Editing a minibinder against an Immunity protein 63 domain-containing protein

The target was an Immunity protein 63 domain-containing protein from Actinomycetota: MRRTTPDPELDALERRAHAIGERIGAPRAAYPPFGTRLDAGYPNVDRRDGAWVWEVHERGRLLEHRTTRDEDEILYWIFVDVTRWMGQEWARGRPSYAPDTRVTWAGRILELLADLEPRWLERFLREEDSWLSTVRWPDGPPDPYGGSWARRVRRRLRGPRSPPG

The starting minibinder was: DEIEELEELLEELQILRDDVKNDLRQLLREVAQAGQENGGGNTEEAEELLSELFDIKDEAEEKFKKIEKEIEEEIEEAEKKKKKKKK

Modelled complex:
Amino acid sequence: MRRTTPDPELDALERRAHAIGERIGAPRAAYPPFGTRLDAGYPNVDRRDGAWVWEVHERGRLLEHRTTRDEDEILYWIFVDVTRWMGQEWARGRPSYAPDTRVTWAGRILELLADLEPRWLERFLREEDSWLSTVRWPDGPPDPYGGSWARRVRRRLRGPRSPPG
Amino acid sequence: DEIEELEELLEELQILRDDVKNDLRQLLREVAQAGQENGGGNTEEAEELLSELFDIKDEAEEKFKKIEKEIEEEIEEAEKKKKKKKK
Repeated sequence: MRRTTPDPELDALERRAHAIGERIGAPRAAYPPFGTRLDAGYPNVDRRDGAWVWEVHERGRLLEHRTTRDEDEILYWIFVDVTRWMGQEWARGRPSYAPDTRVTWAGRILELLADLEPRWLERFLREEDSWLSTVRWPDGPPDPYGGSWARRVRRRLRGPRSPPG
Repeated sequence: DEIEELEELLEELQILRDDVKNDLRQLLREVAQAGQENGGGNTEEAEELLSELFDIKDEAEEKFKKIEKEIEEEIEEAEKKKKKKKK
């Protein structure tokens, strides 16, 4: 994948995303590429016609395309992806939670989003409720509508720390 | 009950499907990134690995879809049987 034309607004977004992700120790490997494309079914971030662009390409085919003029929106898409990567990597180093293996990696995603921005956690819980509500959480399902949900989720995950923690 | 057991089996399959999908996604990205960093584009080895991983991904998606459909059909038949018994 060849490098795109320099874009100082895109470079600024990338720097801001990296700065935000420092709060959760997000490595560079967790971020989607900015201004380039991997064509491996993994998202990339770009800027076109004054809007932020989120695309997923795979083997020459466009699988996803989203645009927004709202920086909070593109940052949300980025950090859902970043925390998914981090949650999976974190779970890889730990034994599975036998009743439901999703508890370990999905629980970590929720913890990381809560640490970044509670409004993003609340949104994630609402948007992903269809599958998150089916997870066999040890303390019951997350409340996708609660404003204090981020604090409750963090308490649940900390003690006992995501099994087997 | 048979319907409850089938629904639980479907859920367990979907959990496994999501885990496999996530693992493949991370592997695909790591290989694509490594190829890009090594030569300003994918190396020949990275491209071959990507092709193999995509074959595995396609096969896995097909197998999960087929098994999920079979379980859903069994649930539908069990529901018909239950309605027929109520008459």

Every structure and binding outcome here was computed rather than measured.

1. The first mutant carried E8H, and its engagement with the target was predicted to be preserved. In the binder's first helix, E8 had formed a salt bridge with target R136, whereas the histidine only grazed that arginine. Glutamate is a natural partner for a positive side chain, but this pair apparently contributed little. The starting design remained the incumbent, the best design so far.

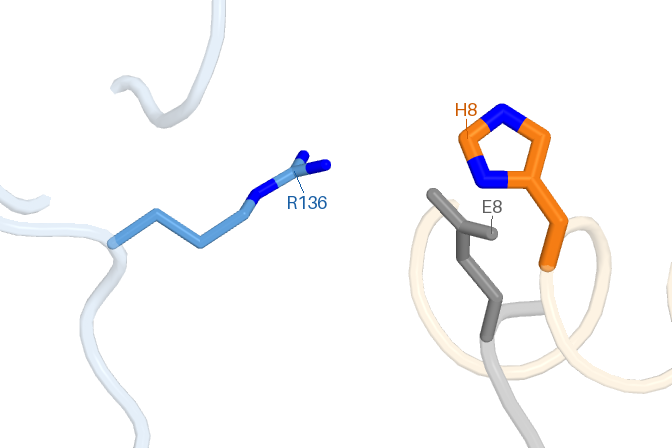
Binder edit E8H beside target R136, with the old side chain in gray, the new one in orange and the target in blue. Each close-up shows one of several predicted models, with close polar atoms joined by dashes; the description keeps to bonds found in a majority of the models.

2. With R29M and K57N in place, predicted binding was far weaker than for the incumbent. Binder R29, in the first helix, had hydrogen-bonded to the backbone of target A29 and rested against target Y42 and W85. Binder K57, in the second helix, had formed a salt bridge with target E58. The mutant could not be placed reliably on the target, so its contacts were unknown. Losing either positive side chain could have mattered, and neither edit was kept.

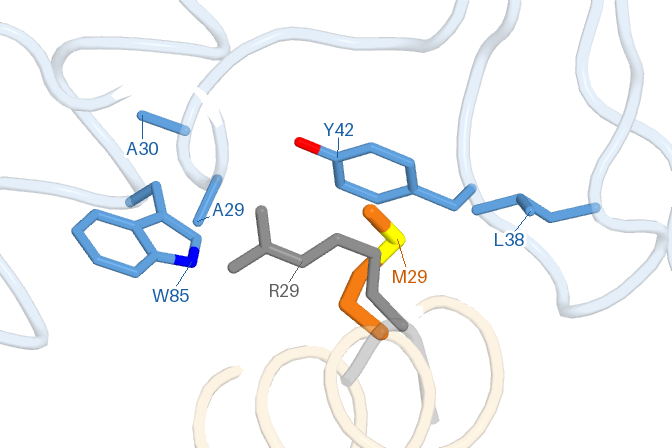
Binder edit R29M, overlaid on the earlier design's pose, with target A29, A30, L38, Y42 and W85.

3. The pair L28M and K57H was a strongly affinity-reducing change in the prediction. Binder L28, in the first helix, had only brushed target A40, while binder K57 had paired with target E58. Histidine is shorter than lysine and mostly neutral, so it would probably replace that salt bridge poorly. However, no dependable binding arrangement emerged, and K57 had again been changed alongside another residue, so the cause stayed open. The incumbent stood.

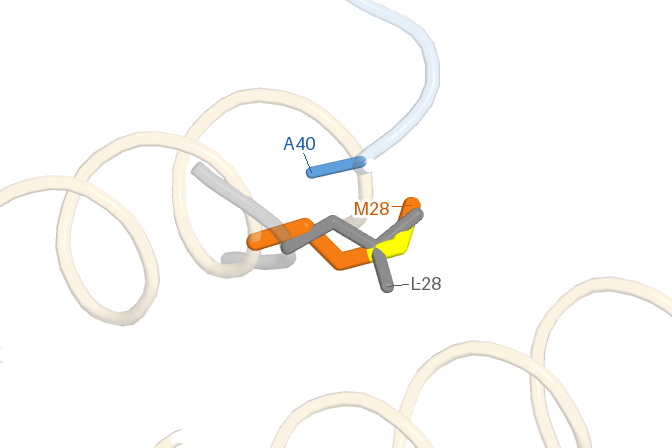
Binder edit L28M beside target A40.

4. When Q26S went into the binder, predicted affinity held. This first-helix glutamine had hydrogen-bonded to target R92 and the backbone of target W85, and had lain against target Q88. The shorter serine made only glancing contact with target Y42, Q88 and R92. The glutamine's interactions therefore seemed dispensable, but removing them brought no clear gain, and the edit was left behind.

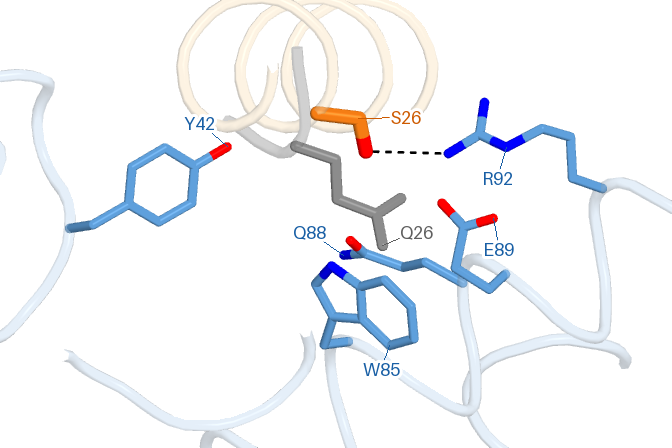
Binder edit Q26S with target Y42, W85, Q88, E89 and R92.

5. Once the binder took on F54R, its engagement was predicted to be impaired. F54, in the second helix, had nestled against target A40, E58 and R59. The arginine still met E58 and R59 and added a hydrogen bond to the backbone of target D39, but it brought its positive charge close to that of R59. Elsewhere, binder D55 gained a salt bridge with target R59, and binder Q33 lost its packing against target L38. Repulsion and poorer packing plausibly outweighed the new bonds, and F54 stayed.

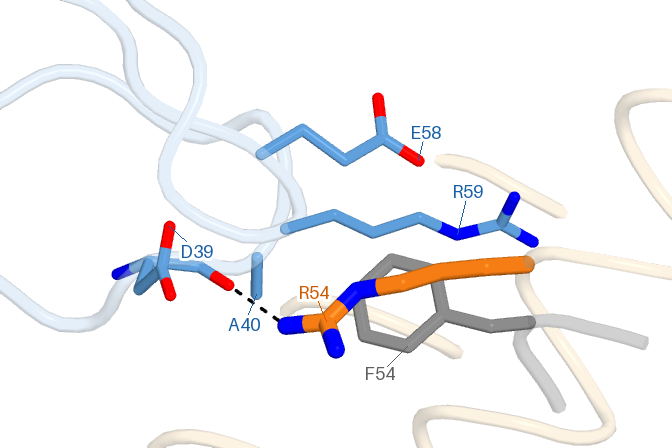
Binder edit F54R with target D39, A40, E58 and R59.

6. With I15S and R25I in the first helix, modelled binding was weaker than for the incumbent. Binder I15 had leaned on target R102, while binder R25 had lain against target Y42 and formed a salt bridge with target D81. Serine offers less nonpolar surface than isoleucine, and isoleucine cannot supply arginine's charge. Either loss might explain the result, but the mutant gave no trustworthy complex to inspect. Both edits were dropped.

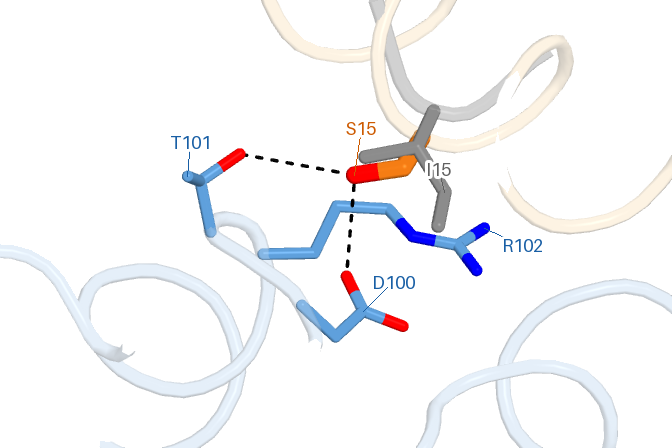
Binder edit I15S with target D100, T101 and R102.

7. The edit D19A was computed to be an affinity-neutral change. In the first helix, binder D19 had hydrogen-bonded to target T101 and W105, and the alanine made no lasting contact. Such bonds can be worth little overall, because a charged group must give up contact with water to form them, and that may have applied here. The incumbent kept its aspartate.

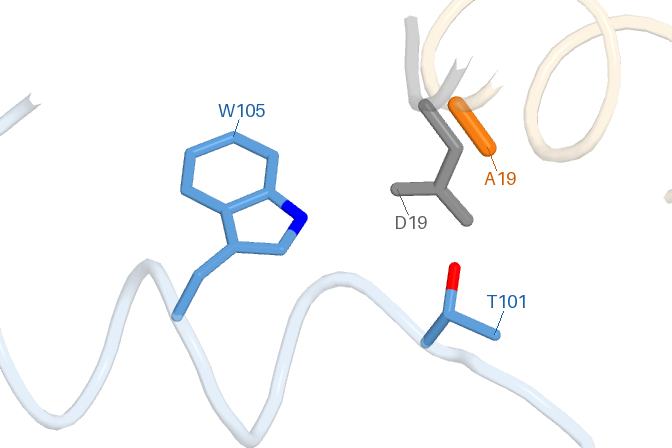
Binder edit D19A beside target T101 and W105.

8. When D19H went into the same position, predicted affinity fell. The histidine kept a hydrogen bond to target T101 but lacked the one to target W105, and binder I15 gained packing against T101. The missing bond was a poor explanation, since alanine had shed both without an evident penalty. Perhaps the bulkier ring fitted awkwardly, though the contacts did not show that. The edit was discarded.

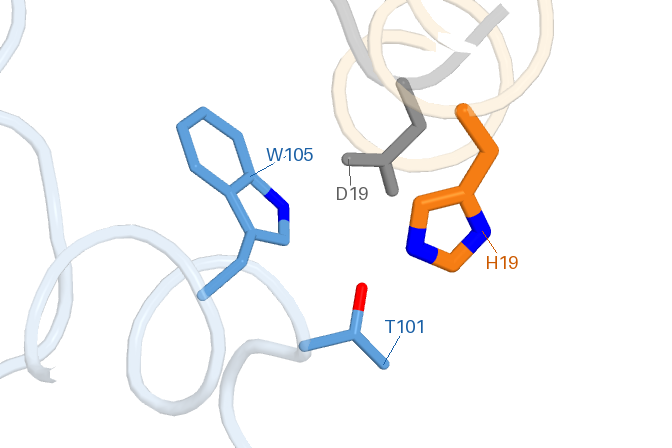
Binder edit D19H beside target T101 and W105.

9. Once the binder took on R29I, its engagement was predicted to be severely impaired. No reliable placement on the target emerged. Isoleucine is short, branched and nonpolar, and its side chain could not reproduce the arginine's hydrogen bond to the backbone of target A29. It may also have lacked the reach to lie along target Y42 and W85. This single edit showed that binder position 29 was sensitive in its own right, and the incumbent was unchanged.

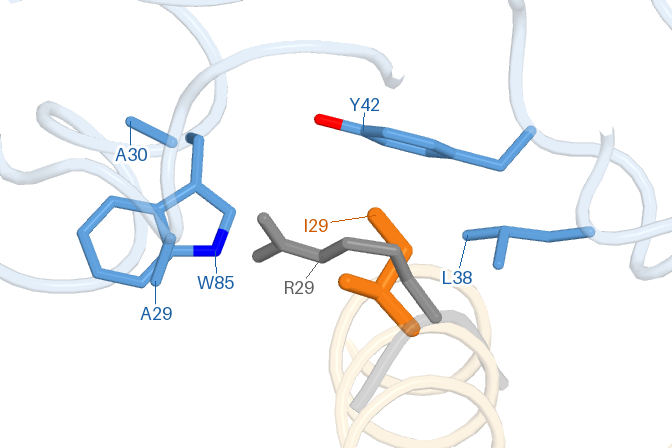
Binder edit R29I, overlaid on the earlier design's pose, with target A29, A30, L38, Y42 and W85.

10. With R29K in place, predicted binding was far stronger than for the incumbent. Like the arginine, the lysine rested against target Y42 and hydrogen-bonded to the backbone of target A29. It gave up the packing against target W85 but also bonded to the backbone of target Y31. The site seemed to favor a long side chain with a positive tip, and lysine's compact ammonium group probably fitted among the backbone carbonyls better than arginine's broad, flat end. This mutant became the incumbent.

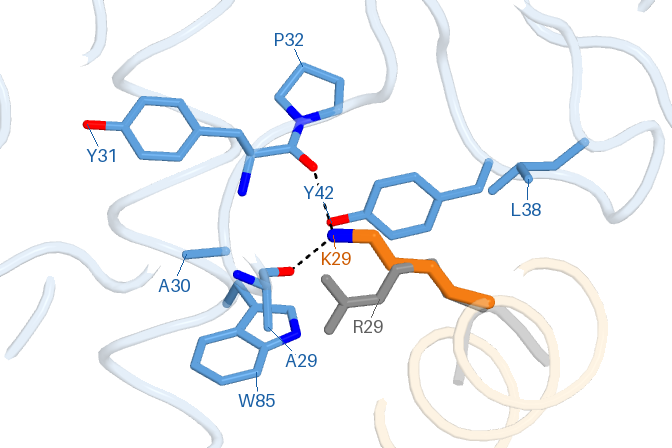
Binder edit R29K with target A29, Y31, Y42, W85 and their neighbors.

11. Added to that design, E11F and Q26N together were a predicted affinity-enhancing change. Binder E11, in the first helix, had formed salt bridges with target R102 and R136 but also sat near the negative target D100. Phenylalanine removed that like-charge pairing and settled against target P99, D100 and R136, while binder E12 gained contact with P99. Binder Q26, which in the incumbent touched target W85 and hydrogen-bonded to target E89, gave way to an asparagine bonded to target Q88. Either the ring's packing or the shorter amide's fit could have helped. Both edits were carried forward with K29 in the new incumbent.

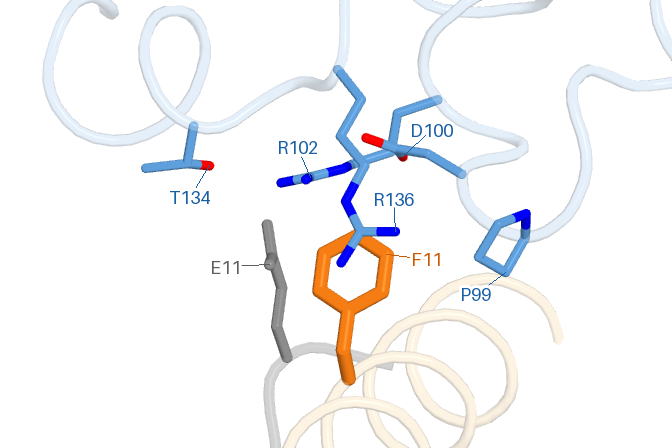
Binder edit E11F with target P99, D100, R102, T134 and R136.

12. When N22F and L28R went into the first helix, computed affinity fell. Binder N22 had hydrogen-bonded to target R84 and Q88, whereas the phenylalanine merely lay against R84. Binder R28 bonded to the backbone of target A40, a residue the leucine had scarcely reached. Meanwhile, binder R25 lost its hydrogen bond to target Y42, and binder K57 came near the similarly charged target R59. The lost polar contacts may have cost more than the new one returned, though the two edits could not be separated. Neither was kept.

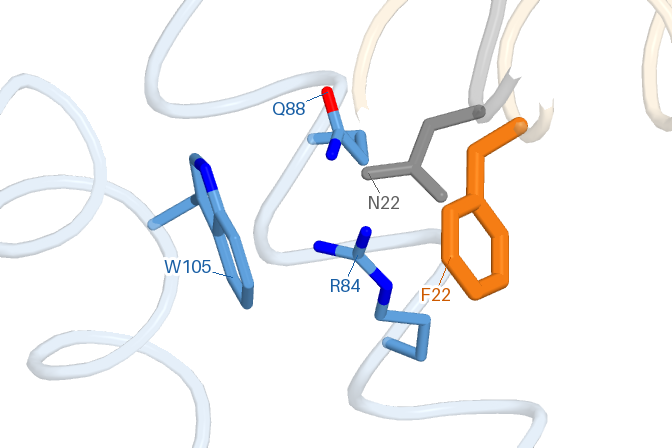
Binder edit N22F with target R84, Q88 and W105.

13. Once the binder took on A32G and Q33H, its engagement was expected to be greatly impaired. Both original residues, late in the first helix, had pressed against target L38. The histidine still did, but the glycine only skimmed target L38 and Y42. Farther away, binder F11 and E12 came off target P99, and binder D23 lost its salt bridge with target R92, although binder D18 paired with target R102 and binder D19 bonded to target W105. Glycine can loosen a helix, and the scattered changes suggested that one or both edits had shifted how this helix sat. The incumbent stayed.

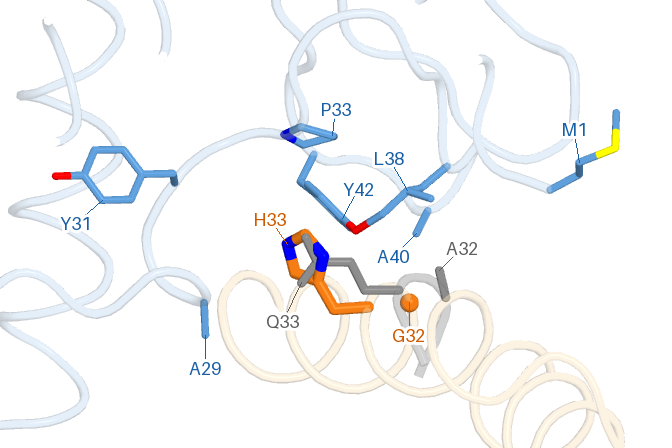
Binder edits A32G and Q33H with nearby target residues, including Y31, P33, L38 and Y42.

14. With E30M in place, predicted binding was about the same as for the incumbent. Neither glutamate nor methionine at this first-helix position kept a persistent contact with the target, which probably explained why trading a charge for a nonpolar chain mattered so little. The edit was not adopted.

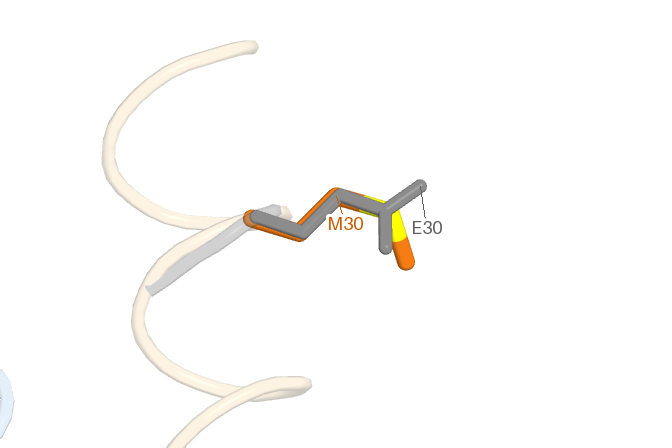
Binder edit E30M, with no target residue near enough to be drawn.

15. The combination of L28R and Q33H was modelled as a strongly affinity-reducing change. Binder R28 again turned a faint contact with target A40 into a backbone hydrogen bond, while H33 traded the glutamine's packing against target L38 for light touches on target Y31, P33 and L38. As in mutant 13, binder D18 and D19 gained bonds to target R102 and W105, respectively, and binder F11 and E12 left target P99. As in mutant 12, binder R25 lost its hydrogen bond to target Y42. These repeats hinted that each edit disturbed the interface, but neither had been tested alone. Both were set aside.

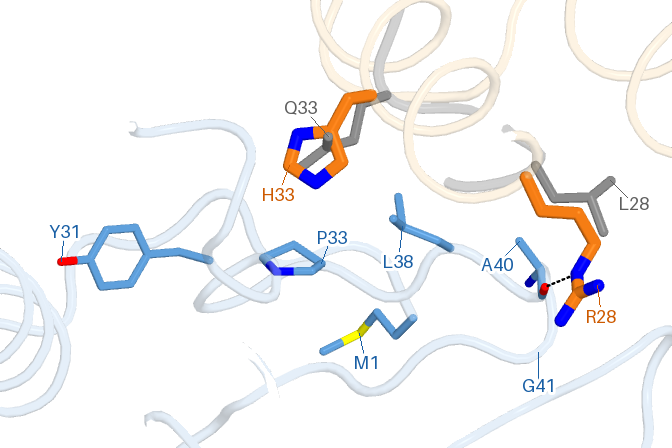
Binder edits L28R and Q33H with nearby target residues, including Y31, P33, L38 and A40.

16. When F11V and A32L went into the binder, predicted affinity fell sharply. The phenylalanine had covered target P99, D100 and R136, whereas the smaller valine only grazed target R102. Binder L32 met target L38, as the alanine had. Binder L28 gained packing against target A40 and binder K29 bonded to target Y42, but binder E8, E12 and N22 lost their respective interactions with target R136, P99 and R84. Losing the ring was a plausible cause, although the larger leucine might also have displaced the helix. The incumbent was retained.

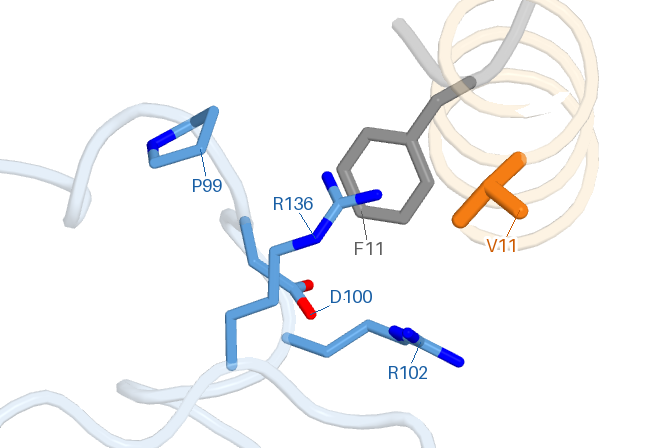
Binder edit F11V with target P99, D100, R102 and R136.

The best design overall was mutant 11, which carried E11F, Q26N and R29K: DEIEELEELLFELQILRDDVKNDLRNLLKEVAQAGQENGGGNTEEAEELLSELFDIKDEAEEKFKKIEKEIEEEIEEAEKKKKKKKK

It was predicted to bind far better than the starting design, and its interface was modelled with confidence.

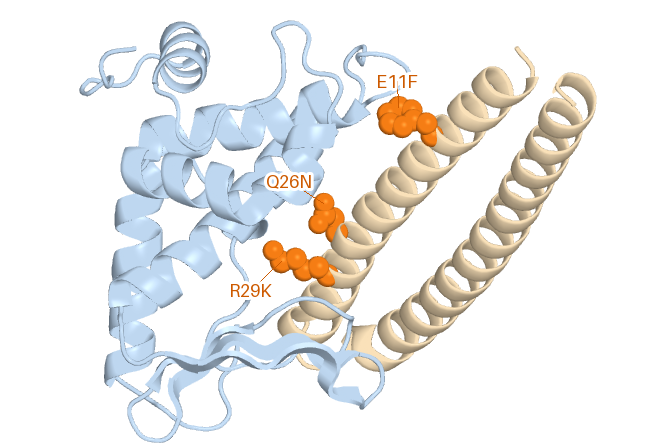
The final complex, with the target in pale blue, the binder in pale orange and the side chains from E11F, Q26N and R29K as orange spheres.

What the predictions favored most clearly was lysine at binder position 29, lying against target Y42 and donating hydrogen bonds to the backbone of target A29 and Y31. They also favored, as a pair, an aromatic ring at binder position 11 against target P99, D100 and R136, and a short amide at binder position 26 facing target Q88. At binder position 54, beside target R59, they preferred phenylalanine to a positive arginine.

Evidence for the supporting positions came only from paired edits. It favored keeping the binder's nonpolar I15 against target R102, its amide N22 at target R84 and Q88, its positive R25 and K57 opposite target D81 and E58, and its small A32 and polar Q33 against target L38. Binder positions 8 and 30 tolerated the replacements tried, while position 19 accepted alanine but fared worse with histidine. The predictions argued against a nonpolar residue at binder position 29 and, less directly, against shrinking F11 or introducing L28R or Q33H.